Biochemist: We have a DUF6879 domain-containing protein from Actinomycetes, possibly just one domain of it, and an antibody Fv.

Target: MPKSPALDRSLGSRLSLDAYRREFRTRQWEIRGQESWKLERQQHFKEPGFPSWEAFNRGDWSEALTLIEAERDYLYEFSAQAARLGIDLYRVRVVEEPLDPYLQWELHLLRLREECGELIRVVGPEDVAPYESAGRLPEVVTLGDSLLYEVLYDDDGVLDGAIRYSDRETVNRWTSFIRDLYAKGEELHLYFDRKIAALTPPV

Starting Fv: VH: QVQLVQSGAEVKKPGSSVKVSCKASGYFGPFDFINWVRQAPGQGLEWMGEIYFFRGSPYYNEKFKAKATITADKSTSTAYMELSSLRSEDTAVYYCAREFYENGELNSYWGQGTTVTVSS VL: DIQMTQSPSSLSASVGDRVTITCRASQDISDFLNWYQQKPGKAPKLLIYYADELYSGVPSRFSGSGSGTDFTFTISSLQPEDIATYFCQQFSSYTTTFGGGTKVEIK

The predicted pose of the binder on its target:
């Protein structure tokens, strides 16, 4: 039975980009023994300041992949710390076909995140369509049962802060929703091997 | 128990440099940030920058970008700030500071401060 | 940079008085504001974080309120040990900034 969770922005607090980053970098570790659930719906973003994305954006695919691999030690240690705290990291990535060039790049990074310990599944647009009659699903990340961030992007697709929700009912509804989507999803490594691994560099 | 211990006071001549250390006792994870804050005599507090230990990546207040070099040694849980081309107006107390959550509670720690005096 | 205008710059009050200090941010900082106490020759000590959350071990006579651009710090009954300079700090932006401070004295 599909649930159509809503985000009532009157229950949220707008955070600037820097406020969001400062809060998230500390609060992500306070959810000992709990879960974080992420829904990524958009097919395209820009990530200025991230070296691998910048290499991808200028057309240097080989360097972009090398710079993703350079993240391995960081992602491994990050996931190891989460594991020591009993924190499970879940992600649902909505992937449309034909594949956006950004997603071809991002799925390599997500594959590395999965290798290091993040629990990632892919869903298609058909899995989210029942919930999008009133508009596209938001970008969401939860921290335990107490915080939800609606992640905001500007017109160019660049991260522009978040709306923070601490209403427990809202957080729980979205956690349940993302979990239900995850249950329908394909393990990222299976999707990747089938659809991504043999692709030629994006144009 | 986490404490931040800074290196001792320094008296320096104009034009020289100084390197202040800030060592965390106990476990100090690679995902921690150390901040540097200065206070000139009779003045308020100014944030100078911070460092992310895992990458050794400094982030500077633009005002201090040409003056300060912030580094870290994660194997010894020590942050450093080097001040170059010292001038009399660099005379101040320099603090390191750290905030983090542990067991659901905020923890705020400041070093004892390092007095740097620049005089001819 | 976000400017923090703190007032008054100094005040004198009697033991038992209610003391109020304000900070105004040059733009909306939501609740991303801390209050610190600093005694001469000592490092600042955190009193209030996220505008109104009392730091562990801080006496209940200290409180904070506000959101957006206008913030208030209150000592409900001033004690002799509260003689200090008090600072606000915003941490909403990349460059965190402090107010100019308020020196509190006993009259």
């Amino acid at each position: 039975m599909p649930k159509s969770p809503a985000l009532d922005r009157s229950l949220g607090s707008r955070l600037s980009l820097d406020a969001y980053r400062r809060e998230f970098r500390t609060r992500q570790w306070e959810i000992r023994g709990q879960e974080s659930w992420k829904l990524e719906r958009q097919q395209h973003f820009k990530e200025p300041g991230f070296p691998s994305w910048e290499a991808f954006n200028r057309g240097d695919w080989s360097e972009a992949l090398t710079l993703i691999e350079a993240e391995r030690d960081y992602l491994y240690e990050f996931s190891a710390q989460a594991a020591r705290l009993g924190i499970d990291l879940y992600r649902v990535r909505v992937v449309e076909e034909p594949l956006d060039p950004y997603l071809q790049w991002e799925l390599h990074l997500l594959r590395l995140r999965e290798e290091c310990g993040e629990l990632i599944r892919v869903v298609g647009p058909e899995d989210v369509a029942p919930y999008e009659s009133a508009g596209r699903l938001p970008e969401v990340v939860t921290l335990g049962d107490s915080l939800l961030y609606e992640v905001l992007y500007d017109d160019d697709g660049v991260l522009d802060g978040a709306i923070r929700y601490s209403d427990r009912e809202t957080v729980n509804r979205w956690t349940s929703f993302i979990r239900d989507l995850y249950a329908k999803g394909e393990e990222l490594h299976l999707y990747f091997d089938r659809k991504i691994a043999a692709l030629t560099p994006p144009v | 128990q986490v404490q931040l211990v800074q290196s001792g006071a320094e008296v320096k001549k104009p034009g020289s440099s100084v390197k202040v250390s800030c060592k965390a006792s106990g476990y100090f994870g690679p995902f921690d940030f150390i901040n540097w804050v200065r206070q000139a005599p009779g003045q308020g507090l100014e944030w100078m920058g911070e460092i992310y230990f895992f990458r050794g990546s400094p982030y500077y207040n633009e005002k201090f970008k040409a003056k300060a070099t912030i580094t870290a040694d994660k194997s010894t849980s020590t942050a450093y700030m080097e001040l170059s081309s010292l001038r009399s107006e660099d005379t101040a107390v320099y603090y390191c500071a750290r905030e983090f959550y542990e067991n659901g509670e905020l923890n705020s720690y400041w070093g004892q401060g390092t007095t740097v005096t620049v005089s001819s | 940079d976000i400017q923090m205008t703190q007032s008054p710059s100094s005040l004198s009050a009697s033991v038992g008085d209610r003391v109020t200090i304000t900070c105004r941010a040059s733009q909306d900082i939501s609740d991303f504001l801390n209050w610190y106490q600093q005694k001469p020759g000592k490092a600042p000590k955190l009193l209030i974080y996220y505008a109104d959350e009392l730091y562990s071990g801080v006496p209940s006579r200290f409180s904070g309120s506000g959101s957006g651009t206008d913030f208030t710090f209150t000592i409900s009954s001033l004690q002799p040990e509260d003689i200090a300079t008090y600072f606000c700090q915003q941490f909403s932006s990349y460059t965190t900034t402090f107010g100019g401070g308020t020196k509190v004295e006993i009259k």

Where does the antibody sit?

Structural biologist: Mostly on helical residues within D18 to E30 and E71 to Q81, with strand residues such as L15 and R164 alongside. All structures and binding outcomes here are computed, not measured. I mark antibody residues HC for heavy chain or LC for light chain, numbered sequentially along each; unmarked residues are the target's.

Biochemist: What happens with HC F33L, in CDR-H1?

Structural biologist: It is predicted to destabilize the complex severely. HC F33 lies against target R25, and with leucine no reliable pose emerges. An aromatic face can pair favorably with arginine's flat, charged end, which leucine probably cannot imitate.

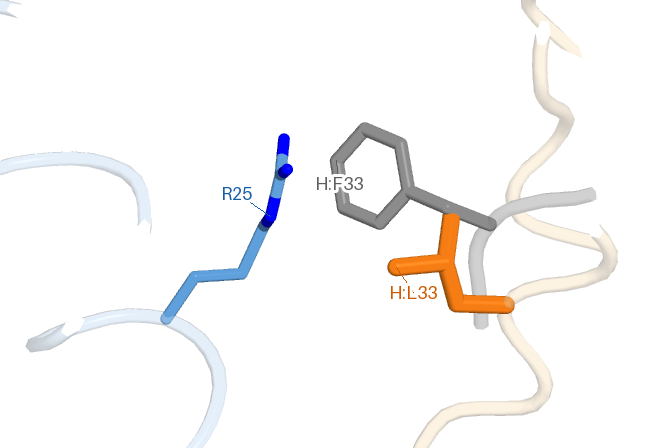
HC F33L beside target R25, with the old side chain gray, the new one orange and the target's residues blue. Only one of the repeated predictions is pictured each time, with dashes for its possible hydrogen bonds; the discussion ignores those that don't recur across predictions.

Biochemist: And LC S93N, in CDR-L3?

Structural biologist: A large destabilization is predicted, leaving the binding mode uncertain. LC S93 hydrogen-bonds to R22 through its backbone, which asparagine could also do, so that contact doesn't explain the result.

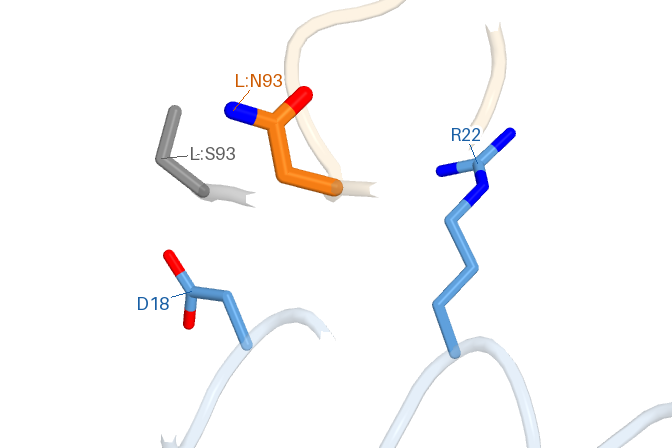
LC S93N with target D18 and R22.

Biochemist: What about HC E50V, in CDR-H2?

Structural biologist: The complex is predicted to be far less stable. The glutamate forms salt bridges with R22 and R25, while the valine variant has no dependable pose. Presumably a short, nonpolar side chain leaves those positive charges without their partner.

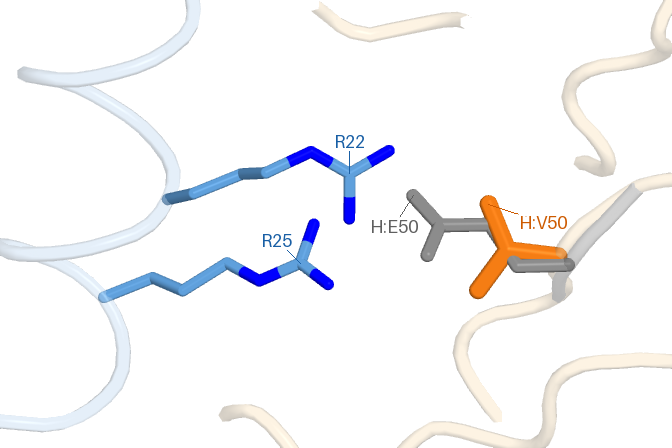
HC E50V, laid onto the earlier design's pose, with target R22 and R25.

Biochemist: How does HC F54V fare in the same loop?

Structural biologist: It is predicted to destabilize the complex. The ring covers D73, Y74 and E77, whereas valine reaches only Y74, suggesting that breadth matters here. Elsewhere HC Y101 gains some packing, but LC D31 loses its salt bridge to R164.

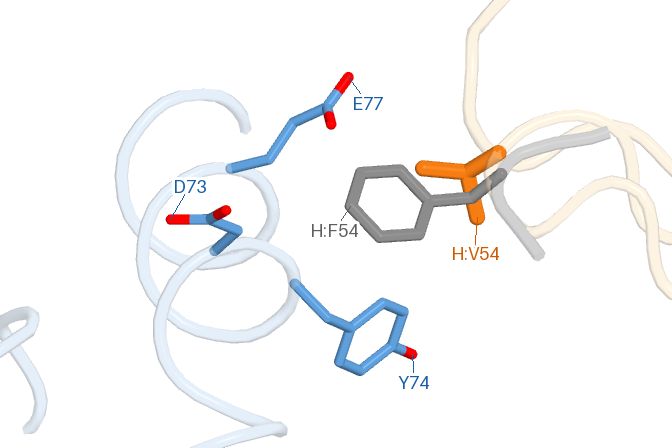
HC F54V with target D73, Y74 and E77.

Biochemist: Over in CDR-L1, what does LC S30W do?

Structural biologist: The prediction is a sharp loss of stability. Serine only grazes R14, L15 and R164, and with tryptophan the antibody cannot be placed with confidence. There may be too little room for such a large ring.

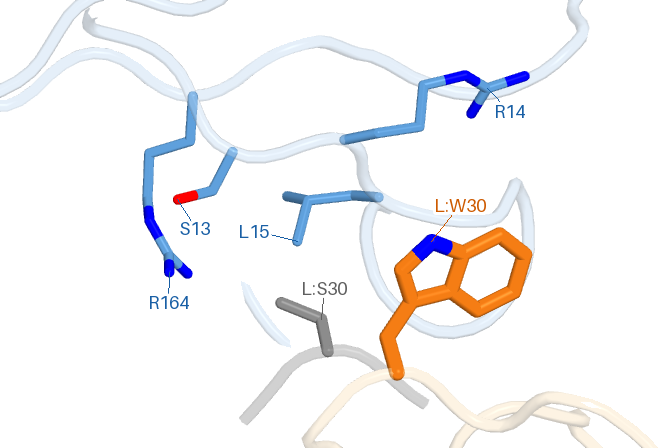
LC S30W with target S13, R14, L15 and R164.

Biochemist: And LC F32W, two residues along?

Structural biologist: This mutation is predicted to destabilize the complex greatly. The phenylalanine rests against L15, A19 and E23. The tryptophan variant gives no trustworthy pose, so crowding is only an inference.

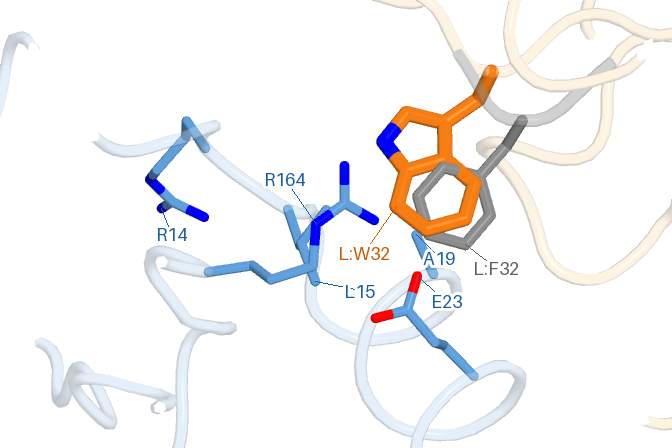
LC F32W with target L15, A19, E23 and their neighbors.

Biochemist: What comes of LC S30R?

Structural biologist: Strong destabilization is predicted, and the pose is again unresolved. Arginine is long, and it would put a positive charge where serine brushes R14 and R164. Repulsion could contribute, though size alone would account for both this and the tryptophan.

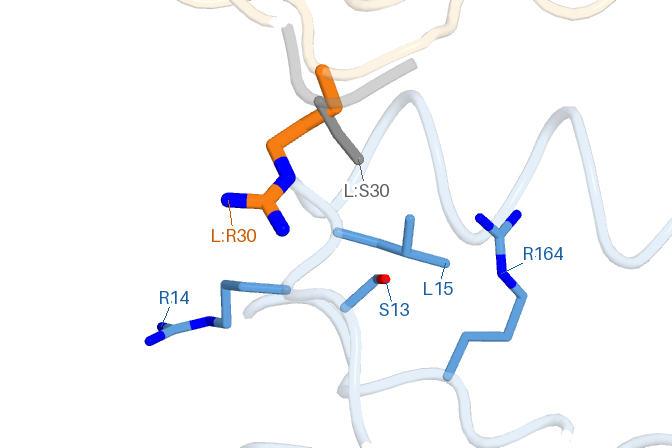
LC S30R with target S13, R14, L15 and R164.

Biochemist: What about LC F32L?

Structural biologist: It is predicted to stabilize the complex, and becomes the running best. Leucine keeps the contacts with L15 and A19 but lets go of E23. CDR-H3 readjusts: HC F100 meets T26, and HC Y101 moves from T26 toward E23 and R27. The LC S93 backbone bond to R22 disappears. Taken with the tryptophan, this suggests that the patch suits a smaller hydrophobic residue.

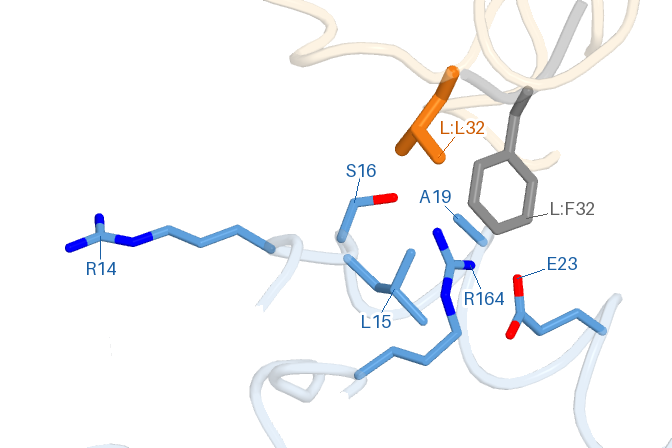
LC F32L with target L15, A19, E23 and their neighbors.

Biochemist: With that leucine in place, what does HC F31D do in CDR-H1?

Structural biologist: Relative to the running best, it is predicted to destabilize the complex. HC F31 nestles among W29, Y74, E77, F78 and Q81. Aspartate hydrogen-bonds to Q28 and Y74, but of that packing it keeps only Y74. The pose shifts, HC Y52 loses Y74, and HC Y27 picks up E77 and R84. In this background the new polar contacts apparently don't repay the lost packing.

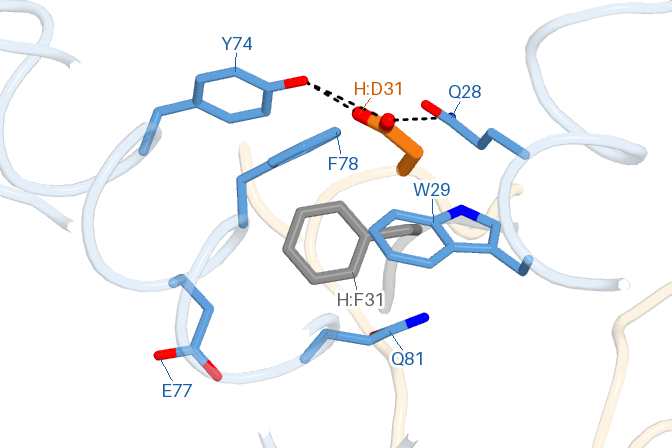
HC F31D with target Q28, W29, Y74, E77, F78 and Q81.

Biochemist: And HC Y101V, in CDR-H3?

Structural biologist: A more stable complex is predicted, so this joins LC F32L in the running best. Tyrosine lies against E23, R27 and E30; valine sits against T26, W29 and E30. HC E99 gains a salt bridge to R25 and HC L106 reaches T26, although LC Y50 loses hydrogen bonds to E23 and R164. The compact side chain may let the loop settle more snugly on the helix.

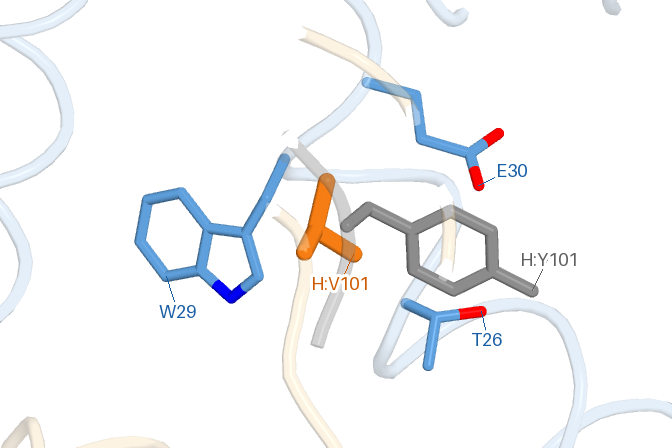
HC Y101V with target T26, W29 and E30, the old binder laid onto the new pose.

Biochemist: What does HC E50D do on that background?

Structural biologist: It is predicted to destabilize the complex heavily. Aspartate keeps the salt bridge to R25 but loses the one to R22. The charge is unchanged and the side chain is one carbon shorter, so the position seems to need reach as well as the charge that valine lacks.

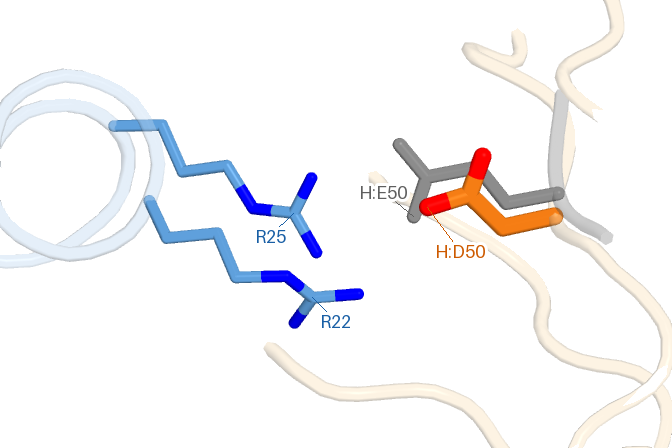
HC E50D with target R22 and R25.

Biochemist: How about HC F31D again, now alongside HC V101?

Structural biologist: Predicted stability is about unchanged, and the running best stays as it is. Aspartate again trades most of the ring's packing for hydrogen bonds to Q28 and Y74. HC Y52 loses Y74, and HC E99 loses its bridge to R25. Here, though, HC P30 moves against Y74 and F78, perhaps standing in for the ring. The cost of a mutation can depend on its background.

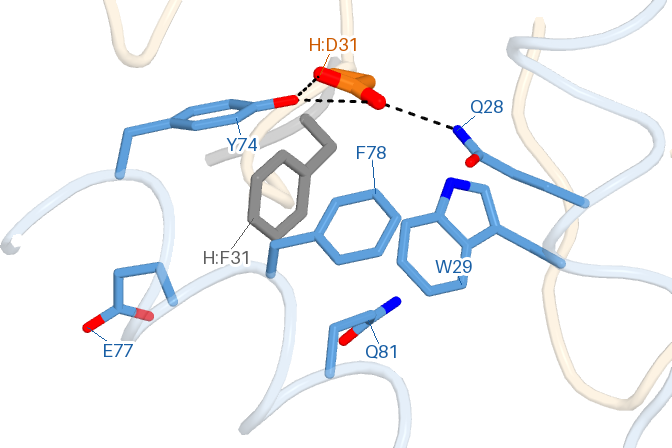
HC F31D with target Q28, W29, Y74, E77, F78 and Q81.

Biochemist: What about HC G104K, in CDR-H3?

Structural biologist: It is predicted neither to stabilize nor to destabilize the complex appreciably, and isn't carried forward. Glycine hardly meets E30; lysine touches S146 and makes a backbone hydrogen bond to R27. The pose shifts, and HC V101 gives up T26 and W29 for R27, so gains and losses may cancel.

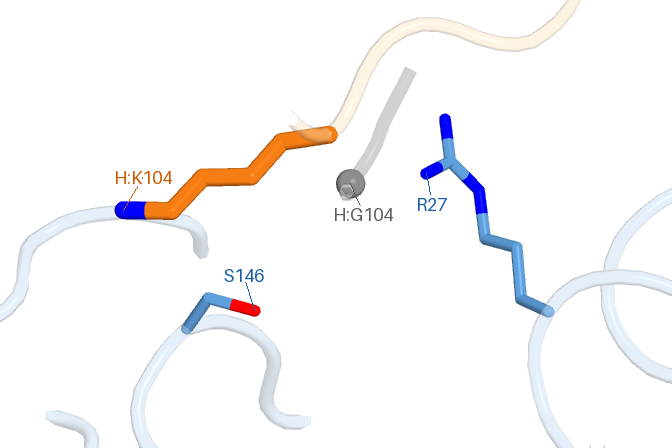
HC G104K with target R27 and S146, the old binder laid onto the new pose.

Biochemist: And HC F33Q?

Structural biologist: The complex is predicted to be greatly destabilized, with no convincing pose. Polar glutamine replaces the ring against R25 no more successfully than nonpolar leucine, which supports the idea that the aromatic face matters.

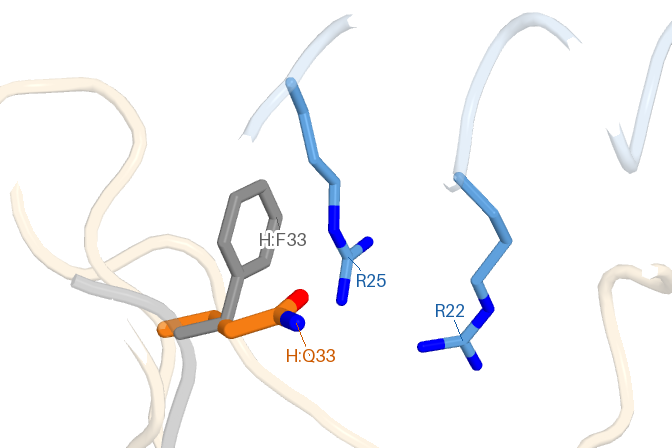
HC F33Q, laid onto the earlier design's pose, with target R22 and R25.

Biochemist: What happens with LC S30N?

Structural biologist: It is predicted to stabilize the complex and becomes the running best. By this stage the serine hydrogen-bonds to R164; asparagine keeps that bond and adds packing against L15. A modest, neutral extension seems to fit where tryptophan and arginine do not, though those were tried in the starting design.

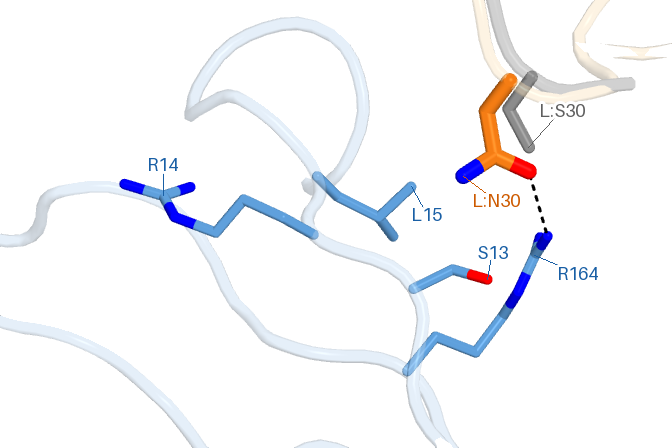
LC S30N with target S13, R14, L15 and R164.

Biochemist: Which design is best overall?

Structural biologist: The one combining LC F32L, HC Y101V and LC S30N. It is predicted to form a far more stable complex than the start, with a confidently modelled interface.

Final Fv: VH: QVQLVQSGAEVKKPGSSVKVSCKASGYFGPFDFINWVRQAPGQGLEWMGEIYFFRGSPYYNEKFKAKATITADKSTSTAYMELSSLRSEDTAVYYCAREFVENGELNSYWGQGTTVTVSS VL: DIQMTQSPSSLSASVGDRVTITCRASQDINDLLNWYQQKPGKAPKLLIYYADELYSGVPSRFSGSGSGTDFTFTISSLQPEDIATYFCQQFSSYTTTFGGGTKVEIK

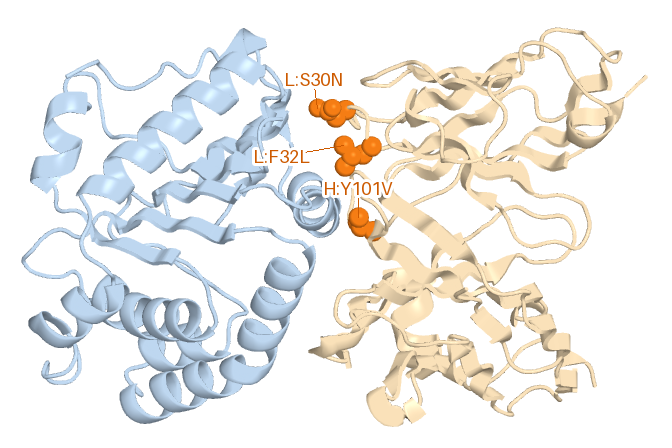
The whole final complex, target pale blue and binder pale orange, with side chains that differ from the start as orange spheres.

Biochemist: So what does this target want from a binder?

Structural biologist: Around R22 and R25, the predictions favor a full-length glutamate at HC 50 and an aromatic ring at HC 33. HC E99 adds further salt bridges there, and LC Y94 hydrogen-bonds to both arginines and D18.

Around Y74, they favor a broad ring at HC 54, accompanied by HC Y52 and the salt bridge from HC R55 to E71. HC F31 fills the neighboring aromatic patch, though aspartate matches it in one background.

Compact hydrophobic residues are favored at HC 101, against T26 and W29, and at LC 32, against A19. Beside L15 and R164, the preference is for a small, neutral hydrogen-bonding residue at LC 30, with asparagine the best of those tried.

The predictions argue against shortening or neutralizing HC E50, removing the rings of HC F33 or HC F54, putting tryptophan at LC 30 or LC 32, arginine at LC 30, or asparagine at LC 93.